# Tuning a minibinder against IscR, mutation by mutation

The target was the HTH-type transcriptional regulator IscR from Citrobacter.

Target sequence: MNISDKHSVAMDLLASISEGRISLGTVAEQKGVSLSSLEHLAAALRRGGMVRSTRGPGGGYELTRPLSEIKLVELLKTVGMNEQGHKSVLFKAILHNLGGVTVAQALTTANS

Starting binder sequence: SLEEMIKGLPEEKKKLLRELERLKESMKEGIREEAKKRKEKYGEKAGEEYEKIAMDLLDEVIGIVIFLIIKH

In silico complex, binder last:
């Protein structure tokens, strides 16, 4: 249970990006996370098709889909657990069965 | 226990987390069935190794999902 800092930061990054196009430098400052860590996670999220980047004035990161359309299992698969071989196949099978819980559902904050 | 961990959360998150726990139990049964098939096909040791690896990974993945929902 103590291995999820990377997944938690990825959730924070997606939440920040969902509010509008934003640079990683701004997210790093706002969340108190190293820019290097965010660059690695953003690259993974981009390879996973959850975010895209835009260069030039007004550039930054933005979602490719609303958070309600991004499944939590996509995040887990993209950020990974450093799996290989048979463990990788089993990991993906488990994720497949977790179904359609979305990032939006995980981020829902209804006060007590 | 799950109920102690989710005390105080919004009811919609409690329902989601309870559904995940039920899903975890269902997937454990599927793992046991697959382990049984592997024992028949590849021998007792192979099925036992599969079952342990699969159960440990399931606990880890579900644990991370639960943690993320509780934290955020």
């Amino acid at each position: 249970m103590n291995i999820s800092d990377k997944h938690s930061v990825a959730m924070d990054l997606l939440a920040s990006i969902s509010e509008g196009r934003i640079s990683l430098g701004t997210v790093a400052e706002q969340k108190g996370v190293s820019l290097s860590s965010l660059e690695h996670l953003a690259a993974a999220l981009r390879r996973g098709g959850m975010v895209r980047s835009t260069r030039g004035p007004g550039g930054g990161y933005e979602l490719t889909r609303p958070l309600s359309e991004i499944k939590l299992v996509e995040l887990l698969k993209t950020v990974g657990m450093n799996e290989q071989g048979h463990k990788s196949v089993l990991f993906k099978a488990i994720l497949h069965n977790l179904g359609g819980v979305t990032v939006a559902q995980a981020l829902t904050t209804a006060n007590s | 226990s799950l109920e102690e961990m989710i005390k105080g959360l919004p009811e919609e998150k409690k329902k989601l987390l309870r559904e995940l726990e039920r899903l975890k139990e269902s997937m454990k049964e599927g793992i046991r069935e697959e382990a049984k098939k592997r024992k028949e096909k590849y021998g007792e040791k192979a099925g036992e190794e599969y079952e342990k690896i699969a159960m440990d990974l399931l606990d880890e993945v579900i644990g991370i999902v639960i943690f993320l929902i509780i934290k955020h």

Every structure and binding outcome here is a prediction drawn from a computed model of the interface, and none was measured.

## 1. G63K

The first mutation put lysine in place of Gly63 in the binder's third helix. The starting design could not be placed reliably on the target, so none of its residues had known partners. G63K was predicted to be an affinity-neutral change and was not kept. Lys63 made no consistent contact with the target, which may explain why adding a long, charged side chain mattered so little.

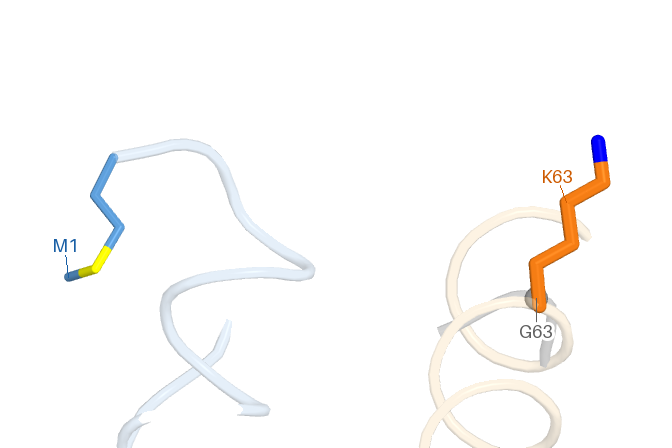
G63K near target Met1, with the old side chain in gray, the new one in orange and the target residue in blue. In every panel, a dashed line is a polar contact in that particular model; the text counts only contacts that most of the models share.

## 2. E12Q

Binder Glu12, in helix 2, became glutamine, losing its charge while keeping roughly its shape. The models suggested that this variant probably bound as strongly as the starting design, which stayed in place. Its position on the target remained uncertain.

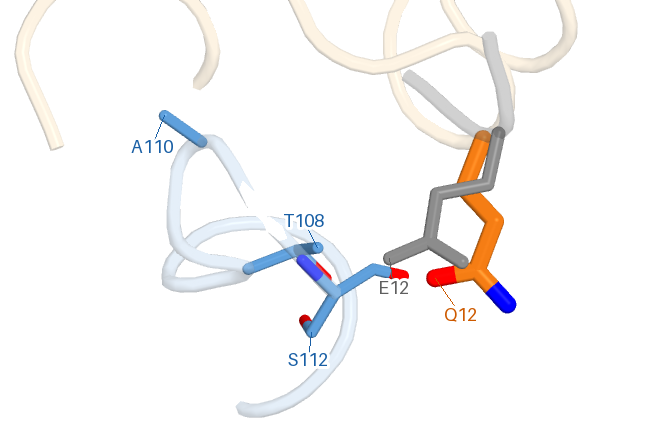
E12Q, shown with target Thr108, Ala110 and Ser112.

## 3. L68S

Binder Leu68, late in helix 3, was exchanged for a small, polar serine. The computed call for L68S was worse binding, and it was dropped. Losing hydrophobic surface may have been costly in this background, but there was no dependable complex to check that against.

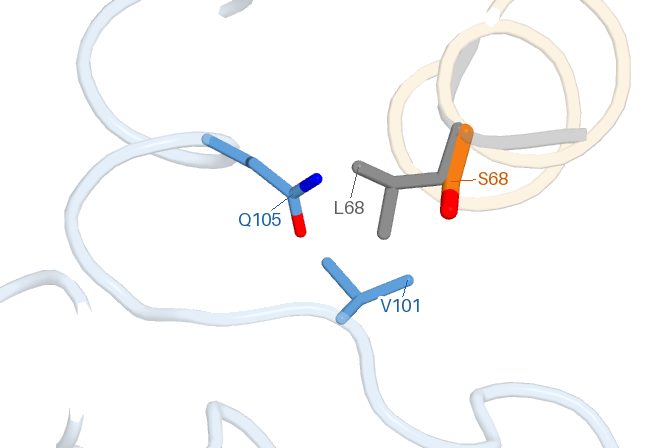
L68S with target Val101 and Gln105, the old binder laid onto the new pose.

## 4. L16V/L23F/L57R

Three binder leucines changed together: Leu16 and Leu23 in helix 2 became valine and phenylalanine, and Leu57 in helix 3 became arginine. In this variant, the predicted interaction with the target was weakened, so all three leucines stayed. No clear binding arrangement emerged, and the loss could not be assigned to one mutation.

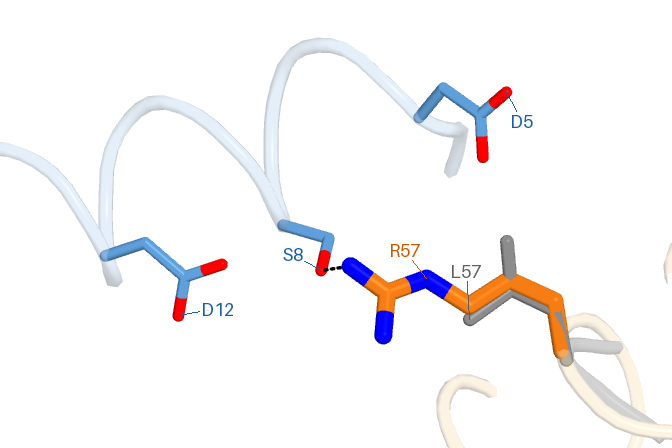
L57R with target Asp5, Ser8 and Asp12, the old binder superposed on the new pose.

## 5. M27W/I62V/V65F

This variant placed aromatic rings at binder Met27 in helix 2 and Val65 in helix 3, and trimmed Ile62, also in helix 3, to valine. All told, it was expected to bind the target more weakly than the starting design, and it was set aside. Its placement was too uncertain for contacts to explain why.

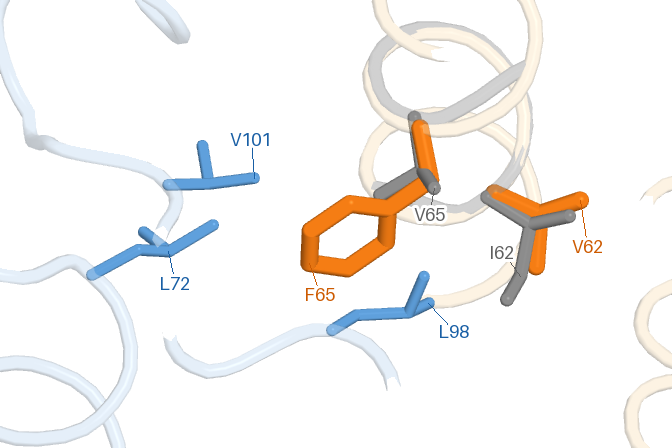
V65F and I62V with target Leu72, Leu98 and Val101, the old binder laid onto the new pose.

## 6. L58R

Binder Leu58, in helix 3, became a positively charged arginine. The variant's modelled binding paralleled that of the starting design, which remained the best design so far. Arg58 only grazed target Ile94, a hydrocarbon side chain with little to offer a charged group.

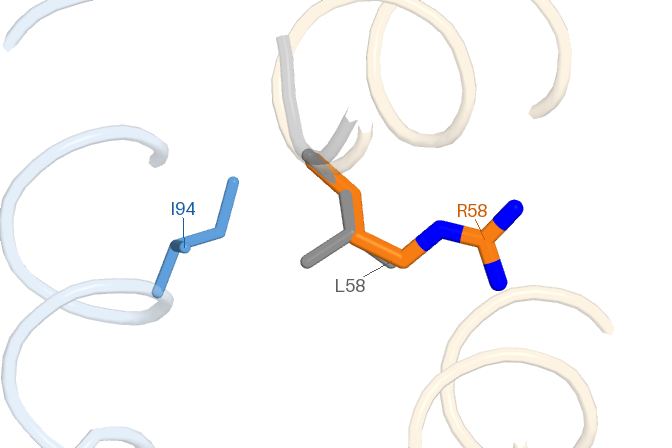
L58R beside target Ile94.

## 7. L23F

The swap of binder Leu23 for phenylalanine in helix 2 was next tried alone. It was computed to be neutral for affinity and was not retained. The complex was still unresolved, but the result suggested that the loss in variant 4 involved L16V, L57R or the combination of mutations.

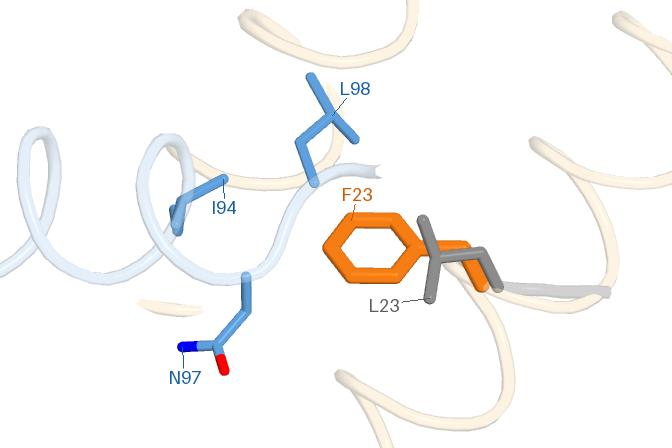
L23F with target Ile94, Asn97 and Leu98.

## 8. K71N

Binder Lys71, at the end of helix 3, became a shorter, uncharged asparagine. By prediction, K71N probably bound about as strongly as the starting design, and lysine stayed. The variant had no settled position from which to read contacts.

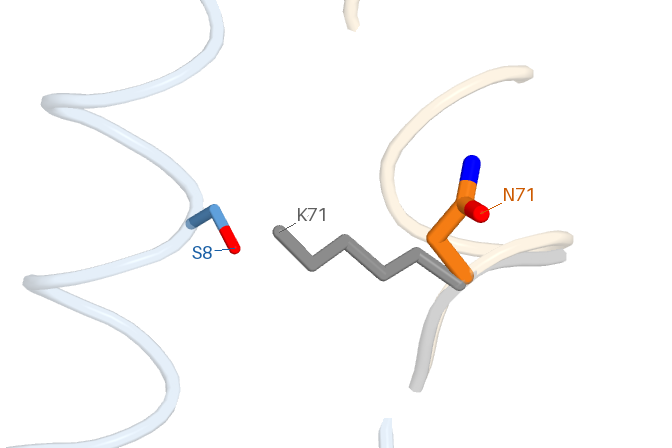
K71N near target Ser8.

## 9. H72Y

His72, the loop residue that ends the binder, became tyrosine. The predicted call was no real difference, so histidine remained. The larger ring left the binder's placement as unclear as before.

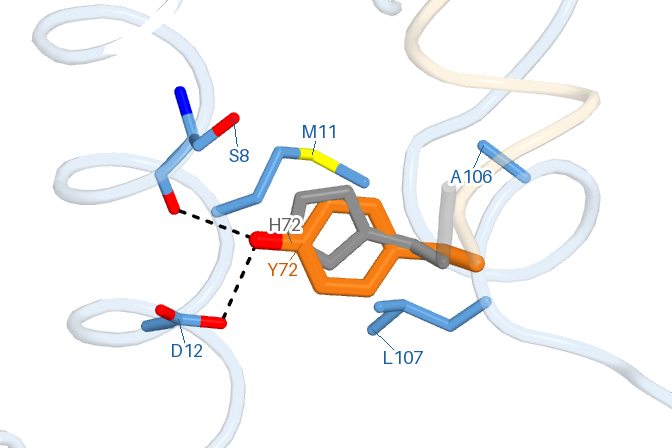
H72Y with target Ser8, Met11, Asp12, Ala106 and Leu107.

## 10. I69K

Binder Ile69, in helix 3, gave way to lysine. The modelled interaction with the target was weakened, and the mutation was discarded. A charge may be unwelcome at this hydrophobic position, although no trustworthy contacts were available to confirm it.

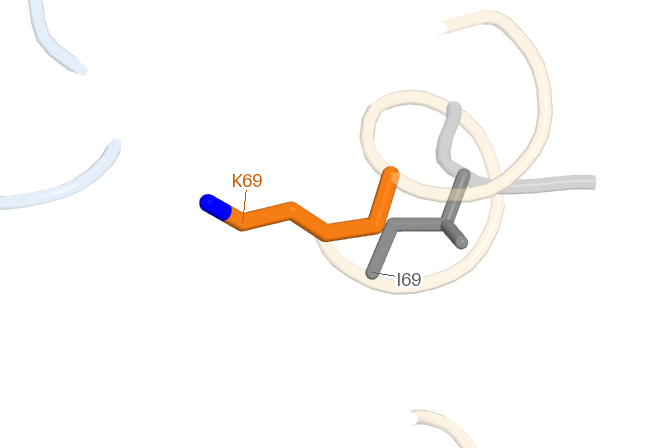
I69K, with the old binder laid onto the new pose and no target residue close enough to draw.

## 11. I31F

Binder Ile31, in helix 2 and likewise without known partners, became phenylalanine. Overall, I31F was predicted to bind the target more strongly, and it became the best design so far.

The binder now took up a well-defined position, with Phe31 resting against target Ile94. Phenylalanine reaches farther than isoleucine and offers a broad, flat face, which plausibly gave helix 2 a hydrophobic foothold on the target.

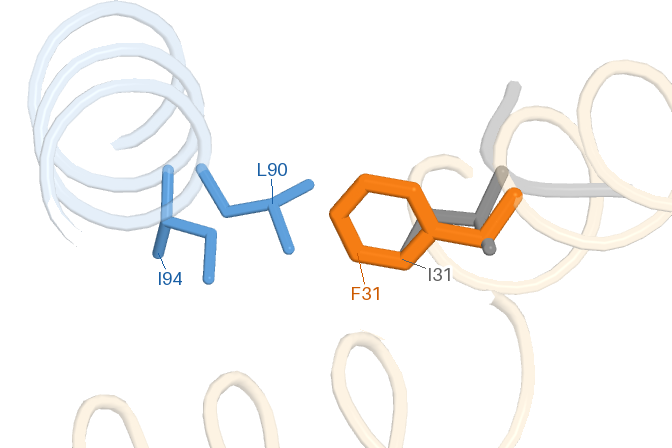
I31F with target Leu90 and Ile94.

## 12. M27Q/I53E/V65L

Three mutations were added on top of I31F. In helix 2, binder Met27 had lain against target Ile94 and Asn97. In helix 3, Ile53 had contacted target His86 and Lys87, while Val65 only brushed target Leu72, Leu76 and Leu98. The variant's predicted binding outperformed the best design so far, and all three mutations were carried forward.

Gln27 kept methionine's contacts and added a hydrogen bond to the backbone of target Ile94. Leu65, one carbon longer than valine, settled against target Leu72 and Leu76. Glu53 made only glancing contact with target Lys87 and Leu90. The new hydrogen bond and fuller packing were both plausible contributors, but no mutation was tested alone.

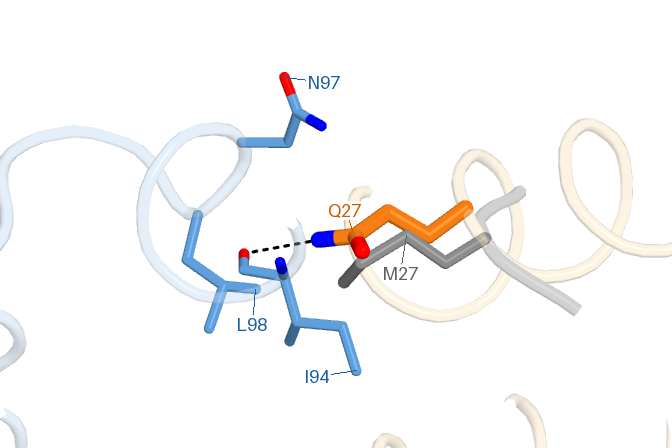
M27Q with target Ile94, Asn97 and Leu98.

## 13. Q27Y/I62F

Aromatic residues replaced binder Gln27, which had hydrogen-bonded to the backbone of target Ile94, and binder Ile62, which had leaned on target Leu98. The pair was predicted to reduce affinity sharply and was rejected.

The binder no longer had a reliable position. Tyrosine cannot reproduce the geometry of glutamine's amide, and either ring may have crowded this stretch of the target. Variant 5 also had a ring at position 27 and lost ground, though it too carried other mutations.

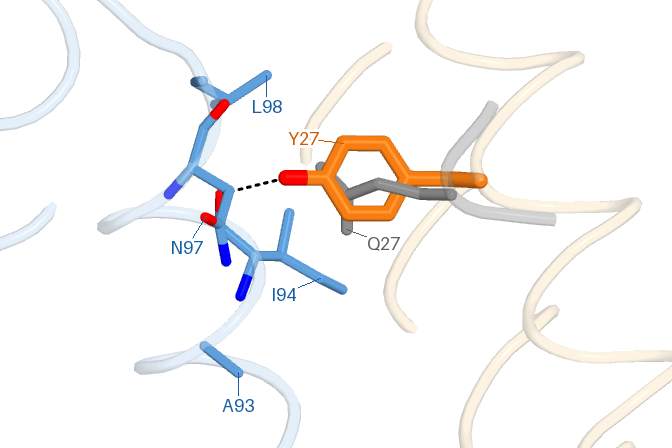
Q27Y with target Ala93, Ile94, Asn97 and Leu98.

## 14. I64M/L68K/K71L

These mutations all fell in the binder's third helix. Ile64 had nestled among target Ile3, His7, Leu76 and Met81, Leu68 had touched target His7, Ser8 and Met11, and Lys71 had met target Ser8. According to the models, the variant probably bound far less strongly than the best design so far, and it was not kept.

The defined binding arrangement disappeared. Lysine at 68 may have pushed a long, charged chain into close quarters, and flexible methionine may have fitted less snugly than isoleucine, but the three effects could not be separated.

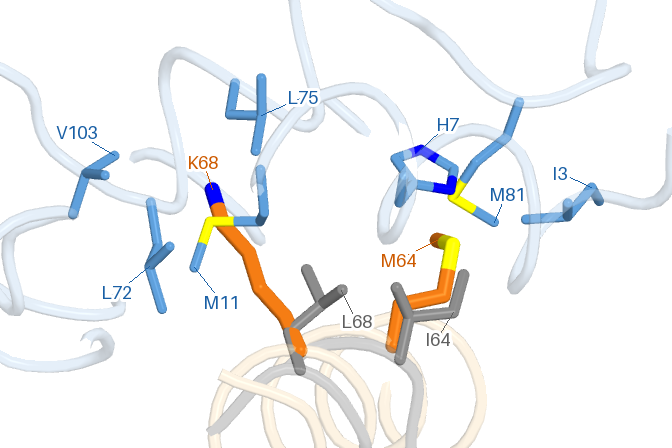
I64M and L68K with target residues including Ile3, His7, Met11 and Met81, the variant laid onto the earlier design's pose.

## 15. I62V

Binder Ile62, the helix 3 partner of target Leu98, was shortened by one carbon to valine. The computed call was better binding, making this the best design so far.

Val62 still touched target Leu98, and new contacts appeared elsewhere. Binder Gln27 gained a hydrogen bond to the backbone of target Asn97, binder Leu65 reached target Leu98, and binder Ile69 met target Val101. The smaller side chain may have let the helices seat more closely, which would fit the poor showing of the variant containing Phe62. In variant 5, any such benefit may have been masked by the two added rings or the earlier background.

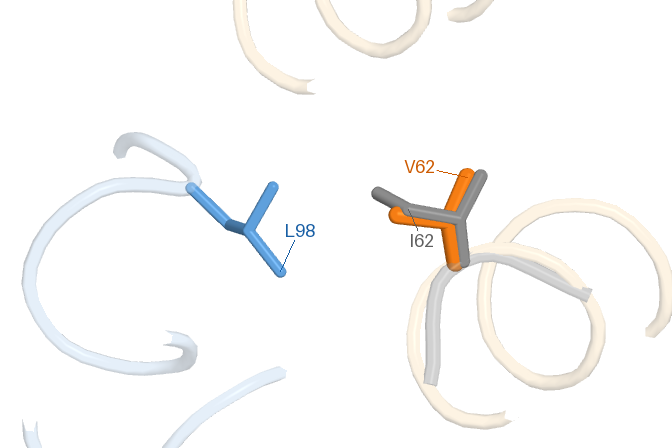
I62V beside target Leu98.

## 16. F67Y/L68S

Two neighbours in binder helix 3 acquired hydroxyl groups. Phe67 had rested on target Ser4, and Leu68 on target His7, Ser8 and Met11. In this variant, the predicted interaction was strengthened, and both mutations joined the best design so far.

Tyr67 kept the contact with target Ser4 and hydrogen-bonded to target Asp5. Ser68 sat against target His7 and hydrogen-bonded to it, while binder His72 gained a hydrogen bond to the backbone of target Ser8. In exchange, binder Leu65 lost target Leu76 and Leu98, and binder Ile69 lost target Val101.

Matching this polar patch apparently outweighed the lost packing. L68S alone had been unfavorable in variant 3, so serine may help only once the binder is positioned to use it, or Tyr67 may have compensated for it.

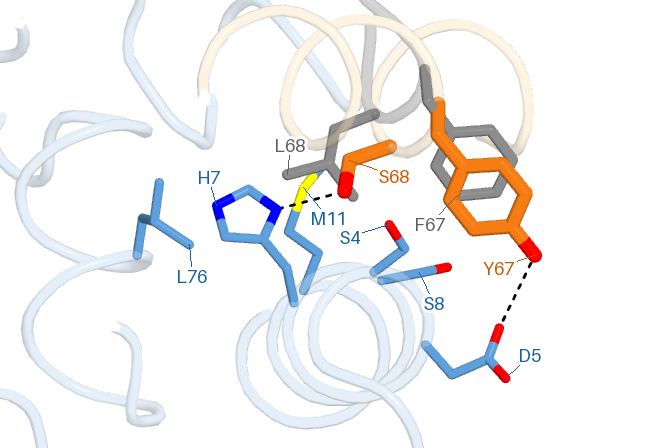
F67Y and L68S with target Ser4, Asp5, His7, Ser8, Met11 and Leu76.

## 17. L16K/L65V/I69Y

Binder Leu16 in helix 2, which had contacted target Val101 and Gln105, became lysine. Binder Leu65 and Ile69 in helix 3, both against target Leu72, became valine and tyrosine. Taken together, these mutations were predicted to make binding much weaker, and none was kept.

The binder could no longer be placed with confidence. Three hydrophobic contacts had been disturbed at once, by adding charge, shortening reach and adding bulk. Any of them could have contributed, although Val65 had been compatible with a defined complex in variant 11.

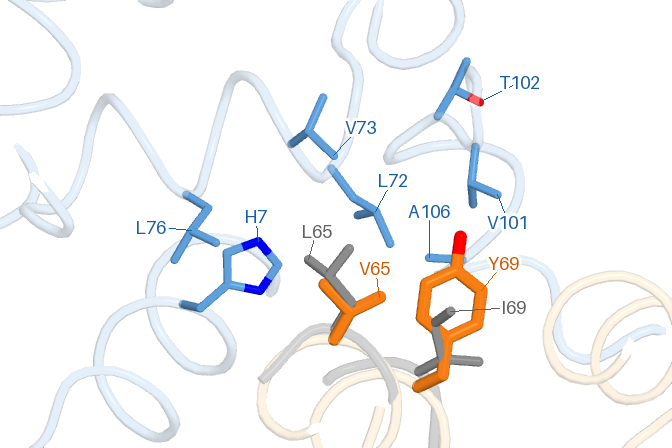
L65V and I69Y with target residues including Leu72, Val73, Leu76 and Val101, the variant laid onto the earlier design's pose.

## What this target wants from a binder

The overall best design was variant 16, carrying M27Q/I31F/I53E/I62V/V65L/F67Y/L68S. It was predicted to bind far better than the start, with a confidently modelled interface.

Its sequence: SLEEMIKGLPEEKKKLLRELERLKESQKEGFREEAKKRKEKYGEKAGEEYEKEAMDLLDEVVGILIYSIIKH

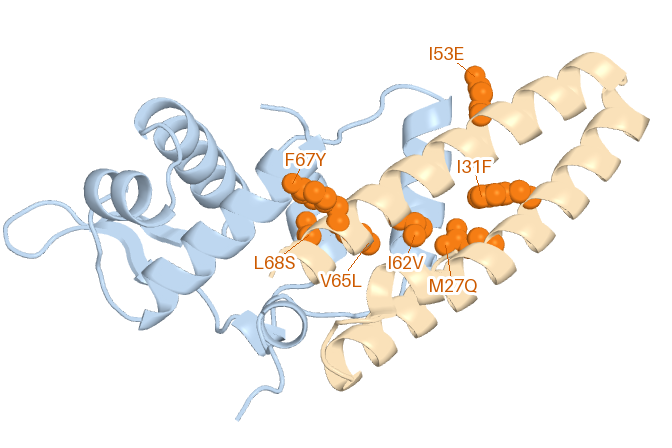
The whole final complex, with the target in pale blue, the binder in pale orange and side chains that differ from the start as orange spheres.

The predictions favored a hydrophobic center with carefully sized side chains. Binder Phe31, Ala54, Leu57, Leu58 and Val61 covered the patch formed by target Leu90, Phe91 and Ile94, while binder Leu23 and Val62 met target Leu98. Binder Ile64, Leu65 and Ile69 extended the packing over target Ile3, Leu72 and Leu76, and binder Leu16 reached target Val101. The two gains traced to single mutations ran in opposite directions: a larger aromatic at 31 and a smaller branched residue at 62.

Around that center, they favored hydrogen-bonding side chains. Binder Gln27 engaged the target backbone at Ile94 and Asn97, Lys13 the backbone of target Ala106, and Glu53 target His86. At the binder's far end, Tyr67, Ser68 and His72 bonded to target Asp5, His7 and Asp12, respectively.

The predictions argued against lysine at binder position 69, and against serine at 68 without the supporting mutations. With less certainty, because these came in combinations, they also disfavored charges at 16, 57 and 68 and bulky rings at 27, 62, 65 and 69.